# Antibody Fv replacements against a bacterial PIN domain-containing protein

The target is a bacterial PIN domain-containing protein.

Target sequence: MFISKRFMKRKVYIETSVISYVTARPSKTILGAAHQQLTLAWWETRSQYDLVVSELVLRECGAGNPDAAKKRLTVLHDVPLILITEQALKIANSLIEKGIVLAKAAEDALHIAIATVHGVDYLLT

Starting Fv, numbered sequentially along each chain: VH: EVKLQESGGGLVQPGGSLKLSCATSGFTFSDYFMYWVRQTPEKRLEWVAYIRNLVDSTYYPDTVKGRFTISRDNAKNTLYLQMSRLKSEDTAMYYCARDWRGGAMGYWGQGTTVTVSS VL: DIVLTQSPSSLSASLGDTITITCHASQNILFFLSWYQQKPGNIPKLLIYKADKLATGVPSRFSGSGSGTGFTLTISSLQPEDIATYYCQQNTLPPSTFGGGTKLEIK

Predicted complex (target, then binder):
């Protein structure tokens, strides 16, 4: 039996800030505009990757101004969703308890934990 | 205005089946996760099904897994709950609910009553 | 499954009182905890989401606090319309679960 090696696309976990840059009006600051332009340039290459988001990303994208939230959620319509798992929650709590991530950054700890459990290649933020 | 309206409840014998519907309007249905939640005669609230905006992304608690099937028709703006092998413990008011912020249920229908009795 | 234990199961208080209701989670759920009010004969209404965020149109006399395993709903300056059953709900880990409810009566 000949087994051809399948080359899987790199898996990228998209964090909320990326979607915010993709859907926002042009930034008025020089640094913000540069970051937004780099994000948009990467976004145009997204077909080269397997994109994923979590329920946490969707909850964050659905918050705030309803019109802006709709734009963010529309961009994510076809992106596969991964669950918050018990393993991810345990990792996030451990990061906070050990002081690796501050308690006020609990959402960041959870993003890192979700990406870790699902074995993504990149976390884009 | 967000509107959710359940229908299809009724009296059914144990082992029977029932299909509930939830007609929605006032929002882009395909953008939102949807839930079925039931309230027992003892006033306990129990989540019974969850469906993401993608049709194949469903989740159930063990108490109804294998017996209940949530589905959605995004073209008709309608959520469904197919219930099979009904037990007396399934007697409840059944609500559909829309996801809100941070995993909360901000919009609830008026409910439809399911009674499972011999 | 995550078990939420509400305390007390019922209470009676006077108009103008400040009361607290607690919700204890069987494991750390961070902060995705919501509170609902259900007045007699009505559907549930969202009060608090993400432990301490007030839902739209909810009076400021309602407040939430807590994280991890311990959460509190506080109602200050009790009004006659606050007669209801109050439920907590976690949505951190599927399946989402509710507390058993706290029935509030005003004497």
């Amino acid at each position: 039996m000949f087994i051809s090696k399948r080359f899987m696309k790199r898996k990228v976990y998209i964090e909320t800030s990326v979607i915010s840059y993709v859907t926002a009006r042009p930034s008025k600051t020089i640094l913000g505009a540069a970051h937004q332009q780099l994000t948009l340039a990467w976004w145009e290459t997204r077909s080269q990757y397997d994109l994923v988001v979590s329920e946490l990303v969707l909850r964050e994208c659905g918050a705030g101004n309803p019109d802006a939230a709709k734009k963010r959620l529309t961009v994510l319509h076809d992106v596969p969703l991964i669950l918050i798992t018990e393993q991810a929650l345990k990792i996030a709590n451990s990061l906070i308890e050990k002081g690796i991530v501050l308690a006020k950054a609990a959402e960041d700890a959870l993003h890192i934990a979700i990406a870790t459990v699902h074995g993504v290649d990149y976390l884009l933020t | 205005e967000v509107k959710l309206q359940e229908s299809g409840g009724g009296l059914v014998q144990p082992g029977g089946s029932l299909k509930l519907s939830c007609a929605t309007s006032g929002f882009t249905f395909s953008d939102y996760f949807m839930y079925w939640v039931r309230q027992t005669p003892e006033k306990r609230l129990e989540w019974v099904a969850y469906i993401r905006n993608l049709v194949d992304s469903t989740y159930y608690p063990d108490t109804v897994k294998g017996r209940f099937t949530i589905s959605r028709d995004n073209a008709k703006n309608t959520l469904y709950l197919q219930m099979s092998r009904l037990k007396s413990e399934d007697t409840a008011m059944y609500y559909c609910a829309r996801d809100w912020r941070g995993g909360a249920m901000g919009y609830w229908g008026q409910g439809t009553t399911v009674t499972v009795s011999s | 499954d995550i078990v939420l234990t509400q305390s007390p199961s019922s209470l009676s208080a006077s108009l103008g009182d400040t009361i607290t209701i607690t919700c204890h989670a069987s494991q750390n759920i961070l902060f995705f905890l919501s509170w609902y009010q259900q007045k007699p004969g009505n559907i549930p209404k969202l009060l608090i989401y993400k432990a301490d965020k007030l839902a739209t149109g909810v009076p400021s006399r309602f407040s939430g606090s807590g994280s991890g395993t311990g959460f509190t709903l506080t109602i200050s300056s009790l009004q006659p319309e606050d007669i209801a059953t109050y439920y907590c709900q976690q949505n951190t880990l599927p399946p989402s679960t509710f507390g058993g409810g706290t029935k509030l009566e005003i004497k």

All structures and effects described here are predictions, and none rests on a binding measurement.

## Round 1: heavy Y59->R/G102->D, light F31->W/F32->L

Heavy Y59->R/G102->D with light F31->W/F32->L is predicted to impair binding severely, so the starting design remains the incumbent. In that design, heavy Y59 (CDR-H2) rests on target L83, and heavy G102 (CDR-H3) grazes target R59. In CDR-L1, light F31 lies against target A106 and E107, and light F32 against target L56 and R59. Reshaping three aromatic contacts may spoil the fit, but the variant cannot be placed reliably enough to tell.

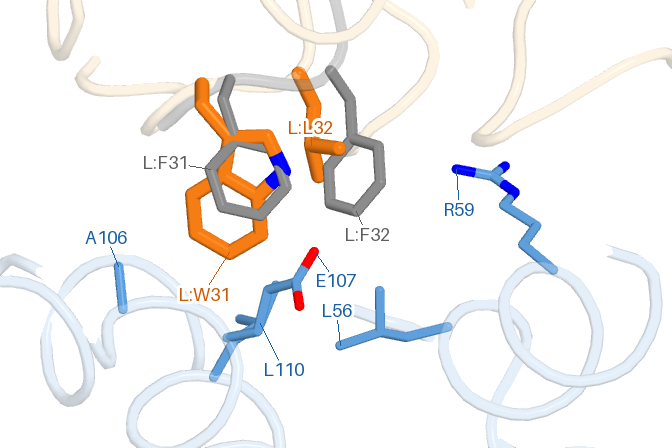
Light F31->W/F32->L is shown near target L56, R59, A106, E107 and L110, with old side chains gray, new ones orange and target residues blue. The close-ups each come from a single predicted structure, whose polar contacts are dashed; the text counts only contacts that most of the models share.

## Round 2: heavy R52->Y/G102->Q, light Q27->R/L93->H

With heavy R52->Y/G102->Q and light Q27->R/L93->H, predicted affinity decreases sharply. In the incumbent, heavy R52 (CDR-H2) lies along target L81 and L83, and light L93 (CDR-L3) covers target T85 and E86. Heavy G102 and light Q27 make only marginal contacts. The variant's binding mode is uncertain, leaving the cause unresolved, and it is dropped.

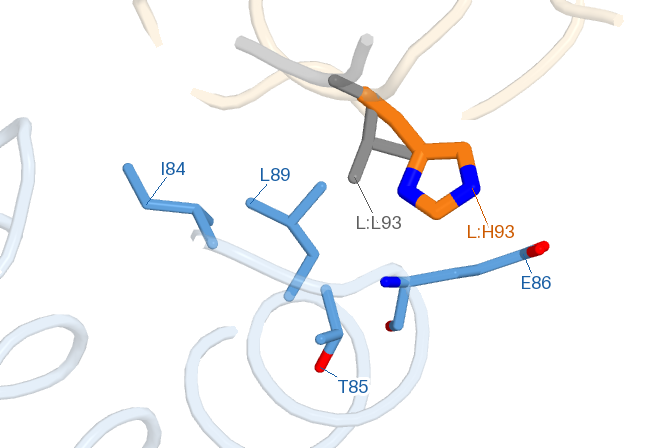
Light L93->H is shown with target I84, T85, E86 and L89.

## Round 3: heavy D31->Y/Y50->K, light T92->V

Heavy D31->Y/Y50->K with light T92->V is predicted to improve binding and becomes the incumbent. In CDR-H1, heavy D31 hardly reaches the target, whereas tyrosine lies across target K70, L73 and T74 and hydrogen-bonds to T74. Heavy K50 (CDR-H2) turns a hydrogen bond with target E55 into a salt bridge, although it approaches the like-charged target R59. Light V92 (CDR-L3) keeps the contact with target L89 while replacing a hydroxyl with a methyl, which suits a leucine neighbor. Heavy D99 also gains a salt bridge to target R59. Any of these could contribute.

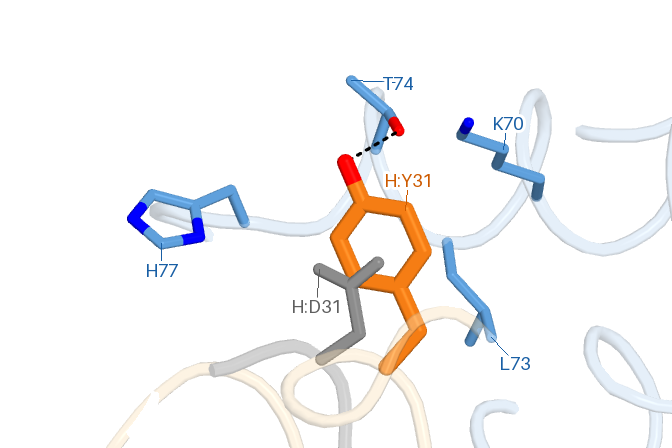
Heavy D31->Y is shown with target K70, L73, T74 and H77.

## Round 4: heavy F33->I/N53->V/W100->Y, light V92->L

Heavy F33->I/N53->V/W100->Y with light V92->L leaves predicted affinity about the same, and the incumbent stays. Heavy I33 (CDR-H1) preserves the phenylalanine's packing against target E55 and L58, suggesting that a branched hydrophobe can serve here. Heavy positions 53 and 100 remain peripheral. Light L92 reaches target I84 as well as L89, without net benefit.

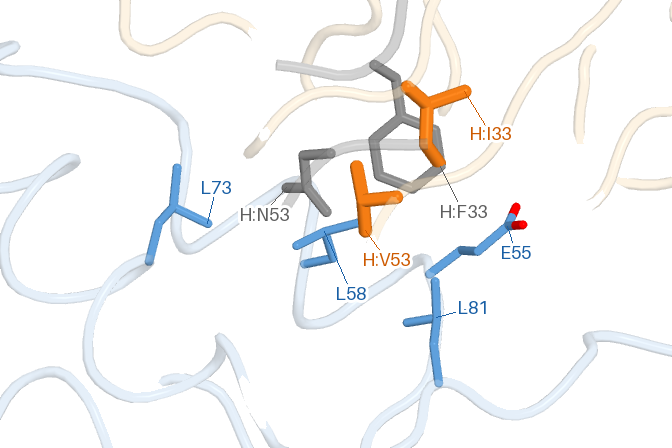
Heavy F33->I/N53->V is shown with target E55, L58, L73 and L81.

## Round 5: heavy T28->V/N53->Q/G102->D, light P94->K

Heavy T28->V/N53->Q/G102->D with light P94->K is predicted to boost binding, and all four replacements are carried forward. Heavy N53 (CDR-H2) only brushes the target. Glutamine, one methylene longer, hydrogen-bonds to the backbone of target L58 and packs against L73, a plausible source of the gain. Heavy R52 also picks up backbone hydrogen bonds to target L76 and V79. Heavy V28 and light K94 make no persistent contact. The gain comes despite heavy D102 sitting near the like-charged target E107 and heavy D99 losing its salt bridge.

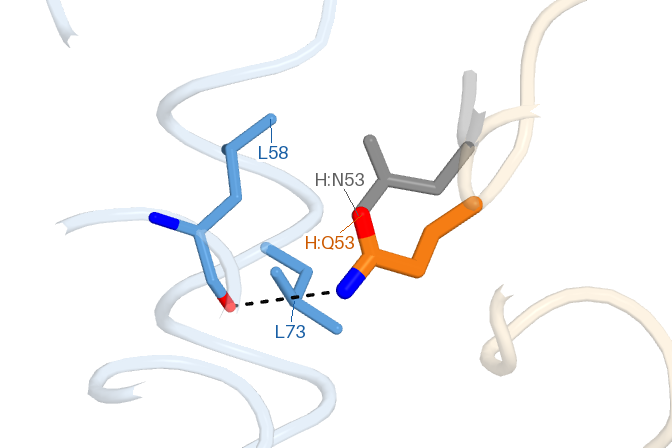
Heavy N53->Q is shown with target L58 and L73.

## Round 6: heavy Y31->D, light L30->E

Heavy Y31->D with light L30->E is predicted to diminish binding greatly and is discarded. Light L30 (CDR-L1) spans target L89 and L110, whereas glutamate retains only L89 and brings a charge to a nonpolar patch, probably at a desolvation cost. Heavy D31 keeps the contact with target L73 but loses K70, which instead hydrogen-bonds to heavy S30. This round alone cannot separate the two effects.

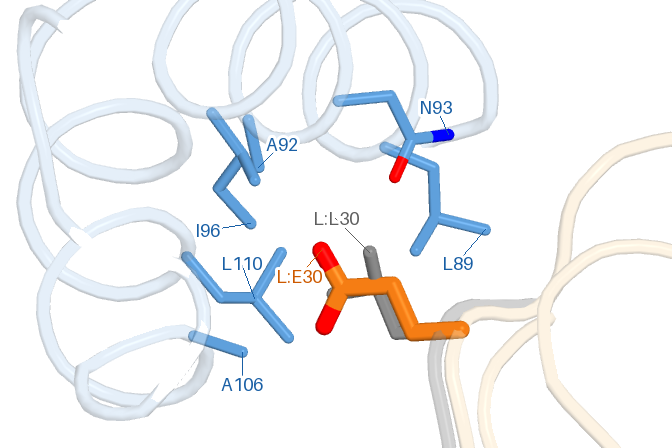
Light L30->E is shown with target L89, A92, N93, I96, A106 and L110.

## Round 7: heavy F29->V/Y59->F

After heavy F29->V/Y59->F, predicted affinity increases, giving a new incumbent. Without its hydroxyl, heavy residue 59 shifts from target L83 to L81, where a wholly nonpolar ring may fit better. Heavy residue 29 (CDR-H1) makes no stable target contact in either form, so any effect is presumably indirect. Heavy V55 gains contact with target H77, but heavy R52 loses both backbone hydrogen bonds and heavy Y31 leaves target L73. The contacts explain the gain only partly.

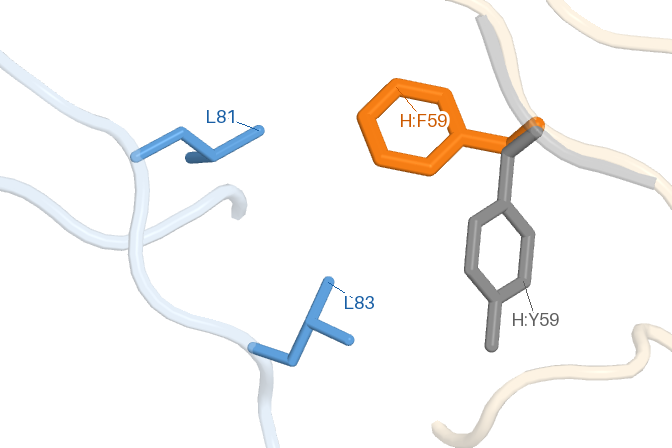
Heavy Y59->F is shown with target L81 and L83.

## Round 8: heavy Y32->D, light N28->Q/L93->M

Heavy Y32->D with light N28->Q/L93->M has little effect on predicted binding and is not kept. Light Q28 (CDR-L1) preserves the hydrogen bond to target N93 and adds contact with target L89 and K90. Flexible, nonpolar light M93 covers target T85, E86 and L89 as leucine does. Heavy D32 gives up only a glancing contact with target P66.

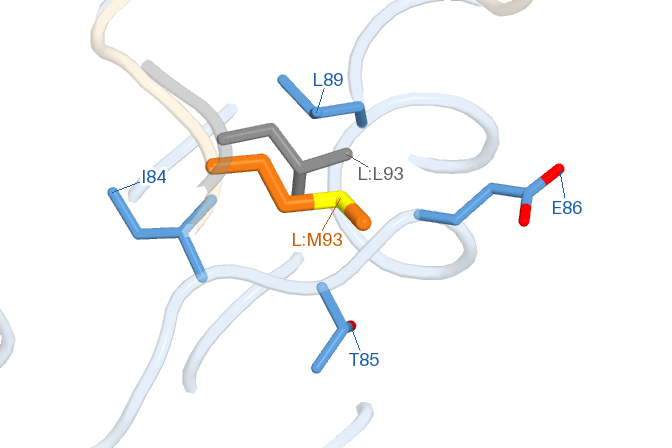
Light L93->M is shown with target I84, T85, E86 and L89.

## Round 9: light N91->D/V92->M/L93->Y

Light N91->D/V92->M/L93->Y, all in CDR-L3, is predicted to impair binding strongly, and the incumbent stands. Light D91 trades a backbone hydrogen bond to target R59 for a salt bridge. Light M92 adds target L110 to I84 and L89, light Y93 keeps the leucine's partners, and light K94 pairs with target E55. These apparently favorable contacts do not explain the loss, though crowding or charge burial might.

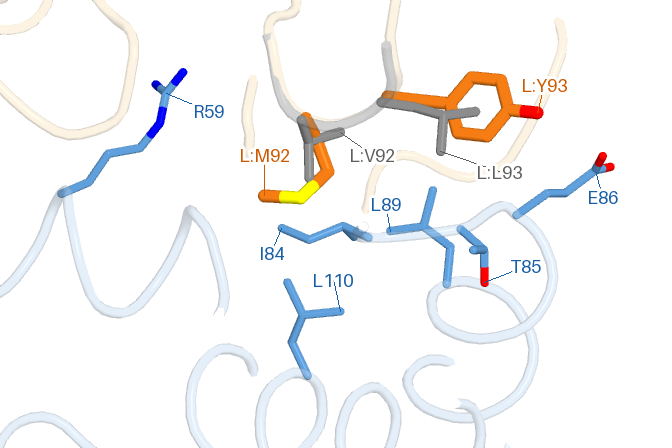
Light V92->M/L93->Y is shown with target R59, I84, T85, E86, L89 and L110.

## Round 10: heavy Y31->D/W100->G

With heavy Y31->D/W100->G, predicted affinity is essentially unchanged, so neither replacement is adopted. Heavy D31 still packs against target K70 and substitutes a salt bridge for the tyrosine's hydrogen bond. Heavy residue 100 (CDR-H3) has no lasting contact before or after. Tolerance of aspartate here points to light L30->E as the likelier liability in round 6, although the backgrounds differ.

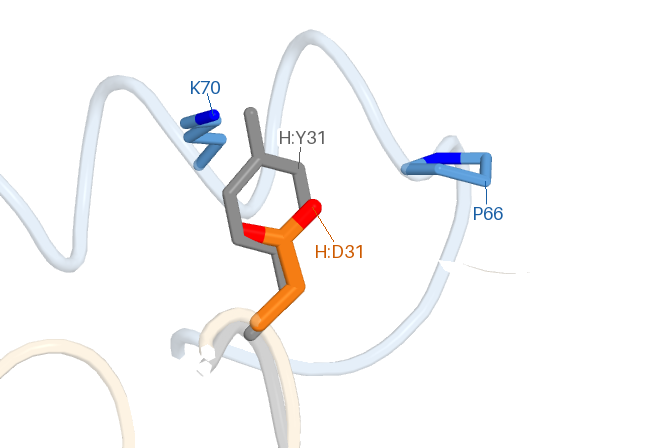
Heavy Y31->D is shown with target P66 and K70.

## Round 11: heavy F33->Y/G103->K

Heavy F33->Y/G103->K brings a large decrease in predicted affinity and is set aside. Heavy Y33 hydrogen-bonds to target E55 but loses the phenylalanine's packing on E55 and L58. Heavy K103 (CDR-H3) presses against target R59, which glycine merely skims. Both the lost nonpolar contact and the adjacent positive charges may be costly.

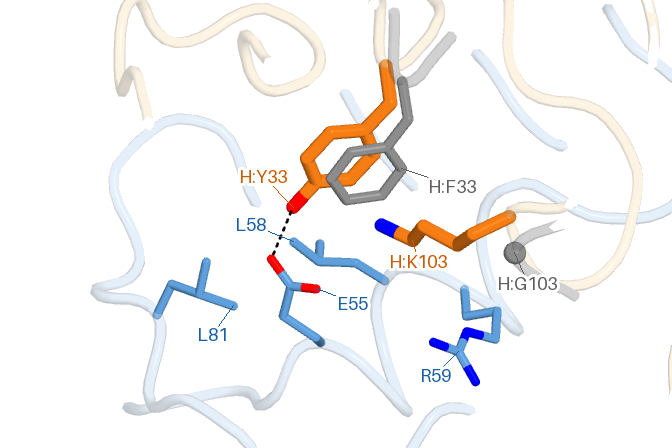
Heavy F33->Y/G103->K is shown with target E55, L58, R59 and L81.

## Round 12: light L30->A/V92->M/L93->Y/K94->F

Light L30->A/V92->M/L93->Y/K94->F is predicted to diminish binding drastically, leaving the incumbent in place. No dependable arrangement of the complex emerges. Alanine is probably too short to span target L89 and L110 as light L30 does, while light K94 has no stable contact to lose. Light V92->M/L93->Y recurs from round 9, casting suspicion on that bulkier pair without isolating it.

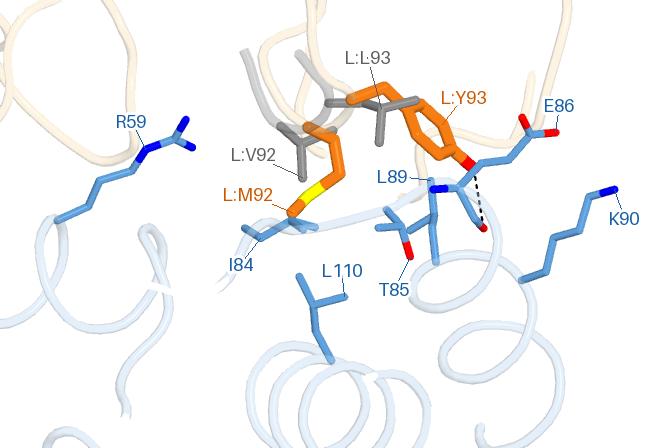
Light V92->M/L93->Y is shown with target R59, I84, T85, E86, L89, K90 and L110.

## Round 13: light N28->S/F32->H

Light N28->S/F32->H is predicted to leave binding much as it is and is not retained. Light S28 still hydrogen-bonds to target N93, as asparagine and glutamine do. The smaller, more polar light H32 largely withdraws from target L56 and L110, while light L30 gains contact with target A92. The weaker packing seems tolerable in this combination.

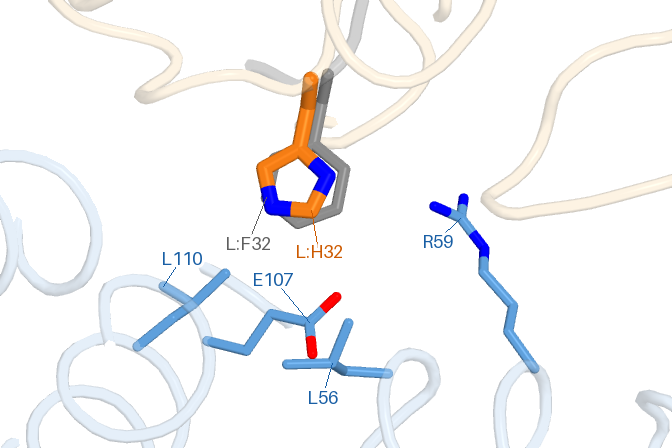
Light F32->H is shown with target L56, R59, E107 and L110.

## Round 14: heavy F33->W/L54->D

For heavy F33->W/L54->D, predicted affinity decreases, and the incumbent is kept. The larger heavy W33 touches target E55 but no longer L58. Heavy D54 (CDR-H2) exchanges the leucine's packing on target L73 and T74 for a salt bridge to target K70 and a hydrogen bond to H77. These polar gains apparently fail to repay the lost hydrophobic contacts.

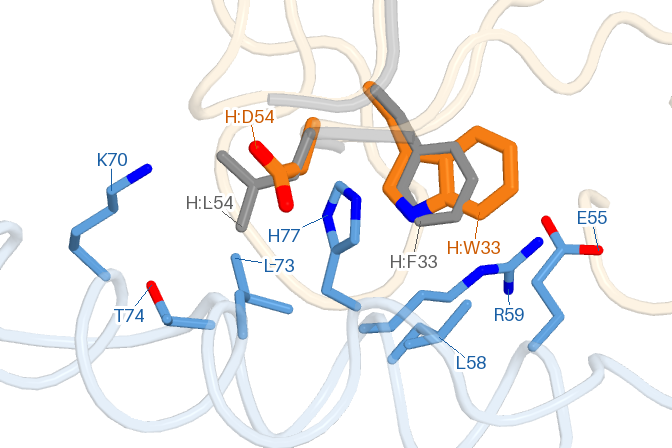
Heavy F33->W/L54->D is shown with target E55, L58, R59, K70, L73, T74 and H77.

## Round 15: heavy F33->S, light N91->T

Heavy F33->S with light N91->T is predicted to impair binding and is not carried forward. Heavy S33 loses hold of target E55 and L58, and the hydrogen bond from heavy Q53 to the L58 backbone also disappears. Light T91 preserves the backbone hydrogen bond to target R59, and light K94 gains a salt bridge to target E55. The small serine is therefore the likelier cause.

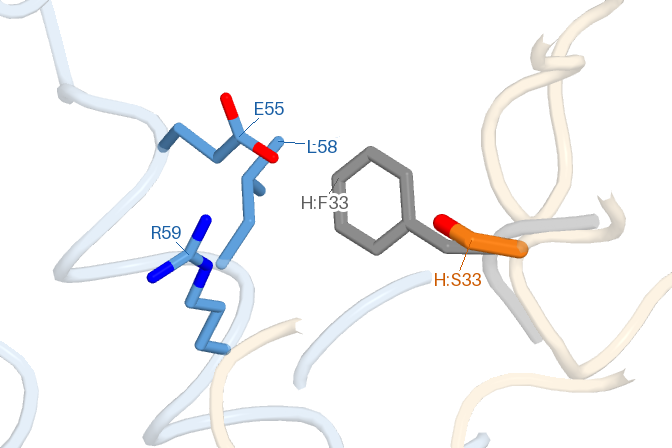
Heavy F33->S is shown with target E55, L58 and R59.

## Final design and target preferences

The best design is the round 7 incumbent, carrying heavy T28->V/F29->V/D31->Y/Y50->K/N53->Q/Y59->F/G102->D and light T92->V/P94->K. Its interface is modelled with confidence, and its predicted affinity is far higher than that of the starting design.

Final sequence: VH: EVKLQESGGGLVQPGGSLKLSCATSGFVVSYYFMYWVRQTPEKRLEWVAKIRQLVDSTFYPDTVKGRFTISRDNAKNTLYLQMSRLKSEDTAMYYCARDWRDGAMGYWGQGTTVTVSS VL: DIVLTQSPSSLSASLGDTITITCHASQNILFFLSWYQQKPGNIPKLLIYKADKLATGVPSRFSGSGSGTGFTLTISSLQPEDIATYYCQQNVLKPSTFGGGTKLEIK

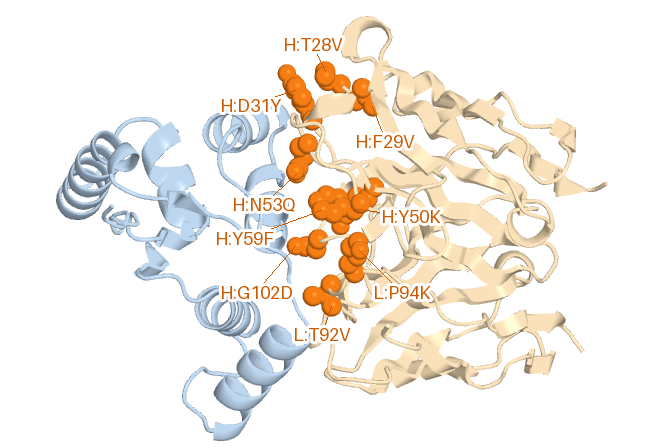
The final complex is shown with the target pale blue, the binder pale orange and side chains that differ from the start as orange spheres.

The predictions favor nonpolar coverage of two target surfaces, although no replacement is tested alone. On one, heavy F33 meets target L58, heavy L54 meets L73 and heavy F59 meets L81. Heavy position 33 appears to need phenylalanine or isoleucine, since every variant that loses its L58 contact fares worse. On the other, around target I84, L89 and L110, the predictions favor moderately sized hydrophobes: leucine at light 30, valine or leucine at light 92, and leucine or methionine at light 93.

The favored polar contacts are heavy K50 with target E55, light K50 with target E107, heavy Q53 with the target L58 backbone, and the light 91 backbone with target R59. Light 28 accepts several neutral hydrogen-bonding side chains opposite target N93, and heavy 31 accepts tyrosine or aspartate opposite target K70.

The predictions argue against acidic residues at light 30 or heavy 54, lysine at heavy 103 beside target R59, and joint enlargement of light 92 and 93. A new salt bridge or hydrogen bond is not expected to make up for uncovering the target's leucines.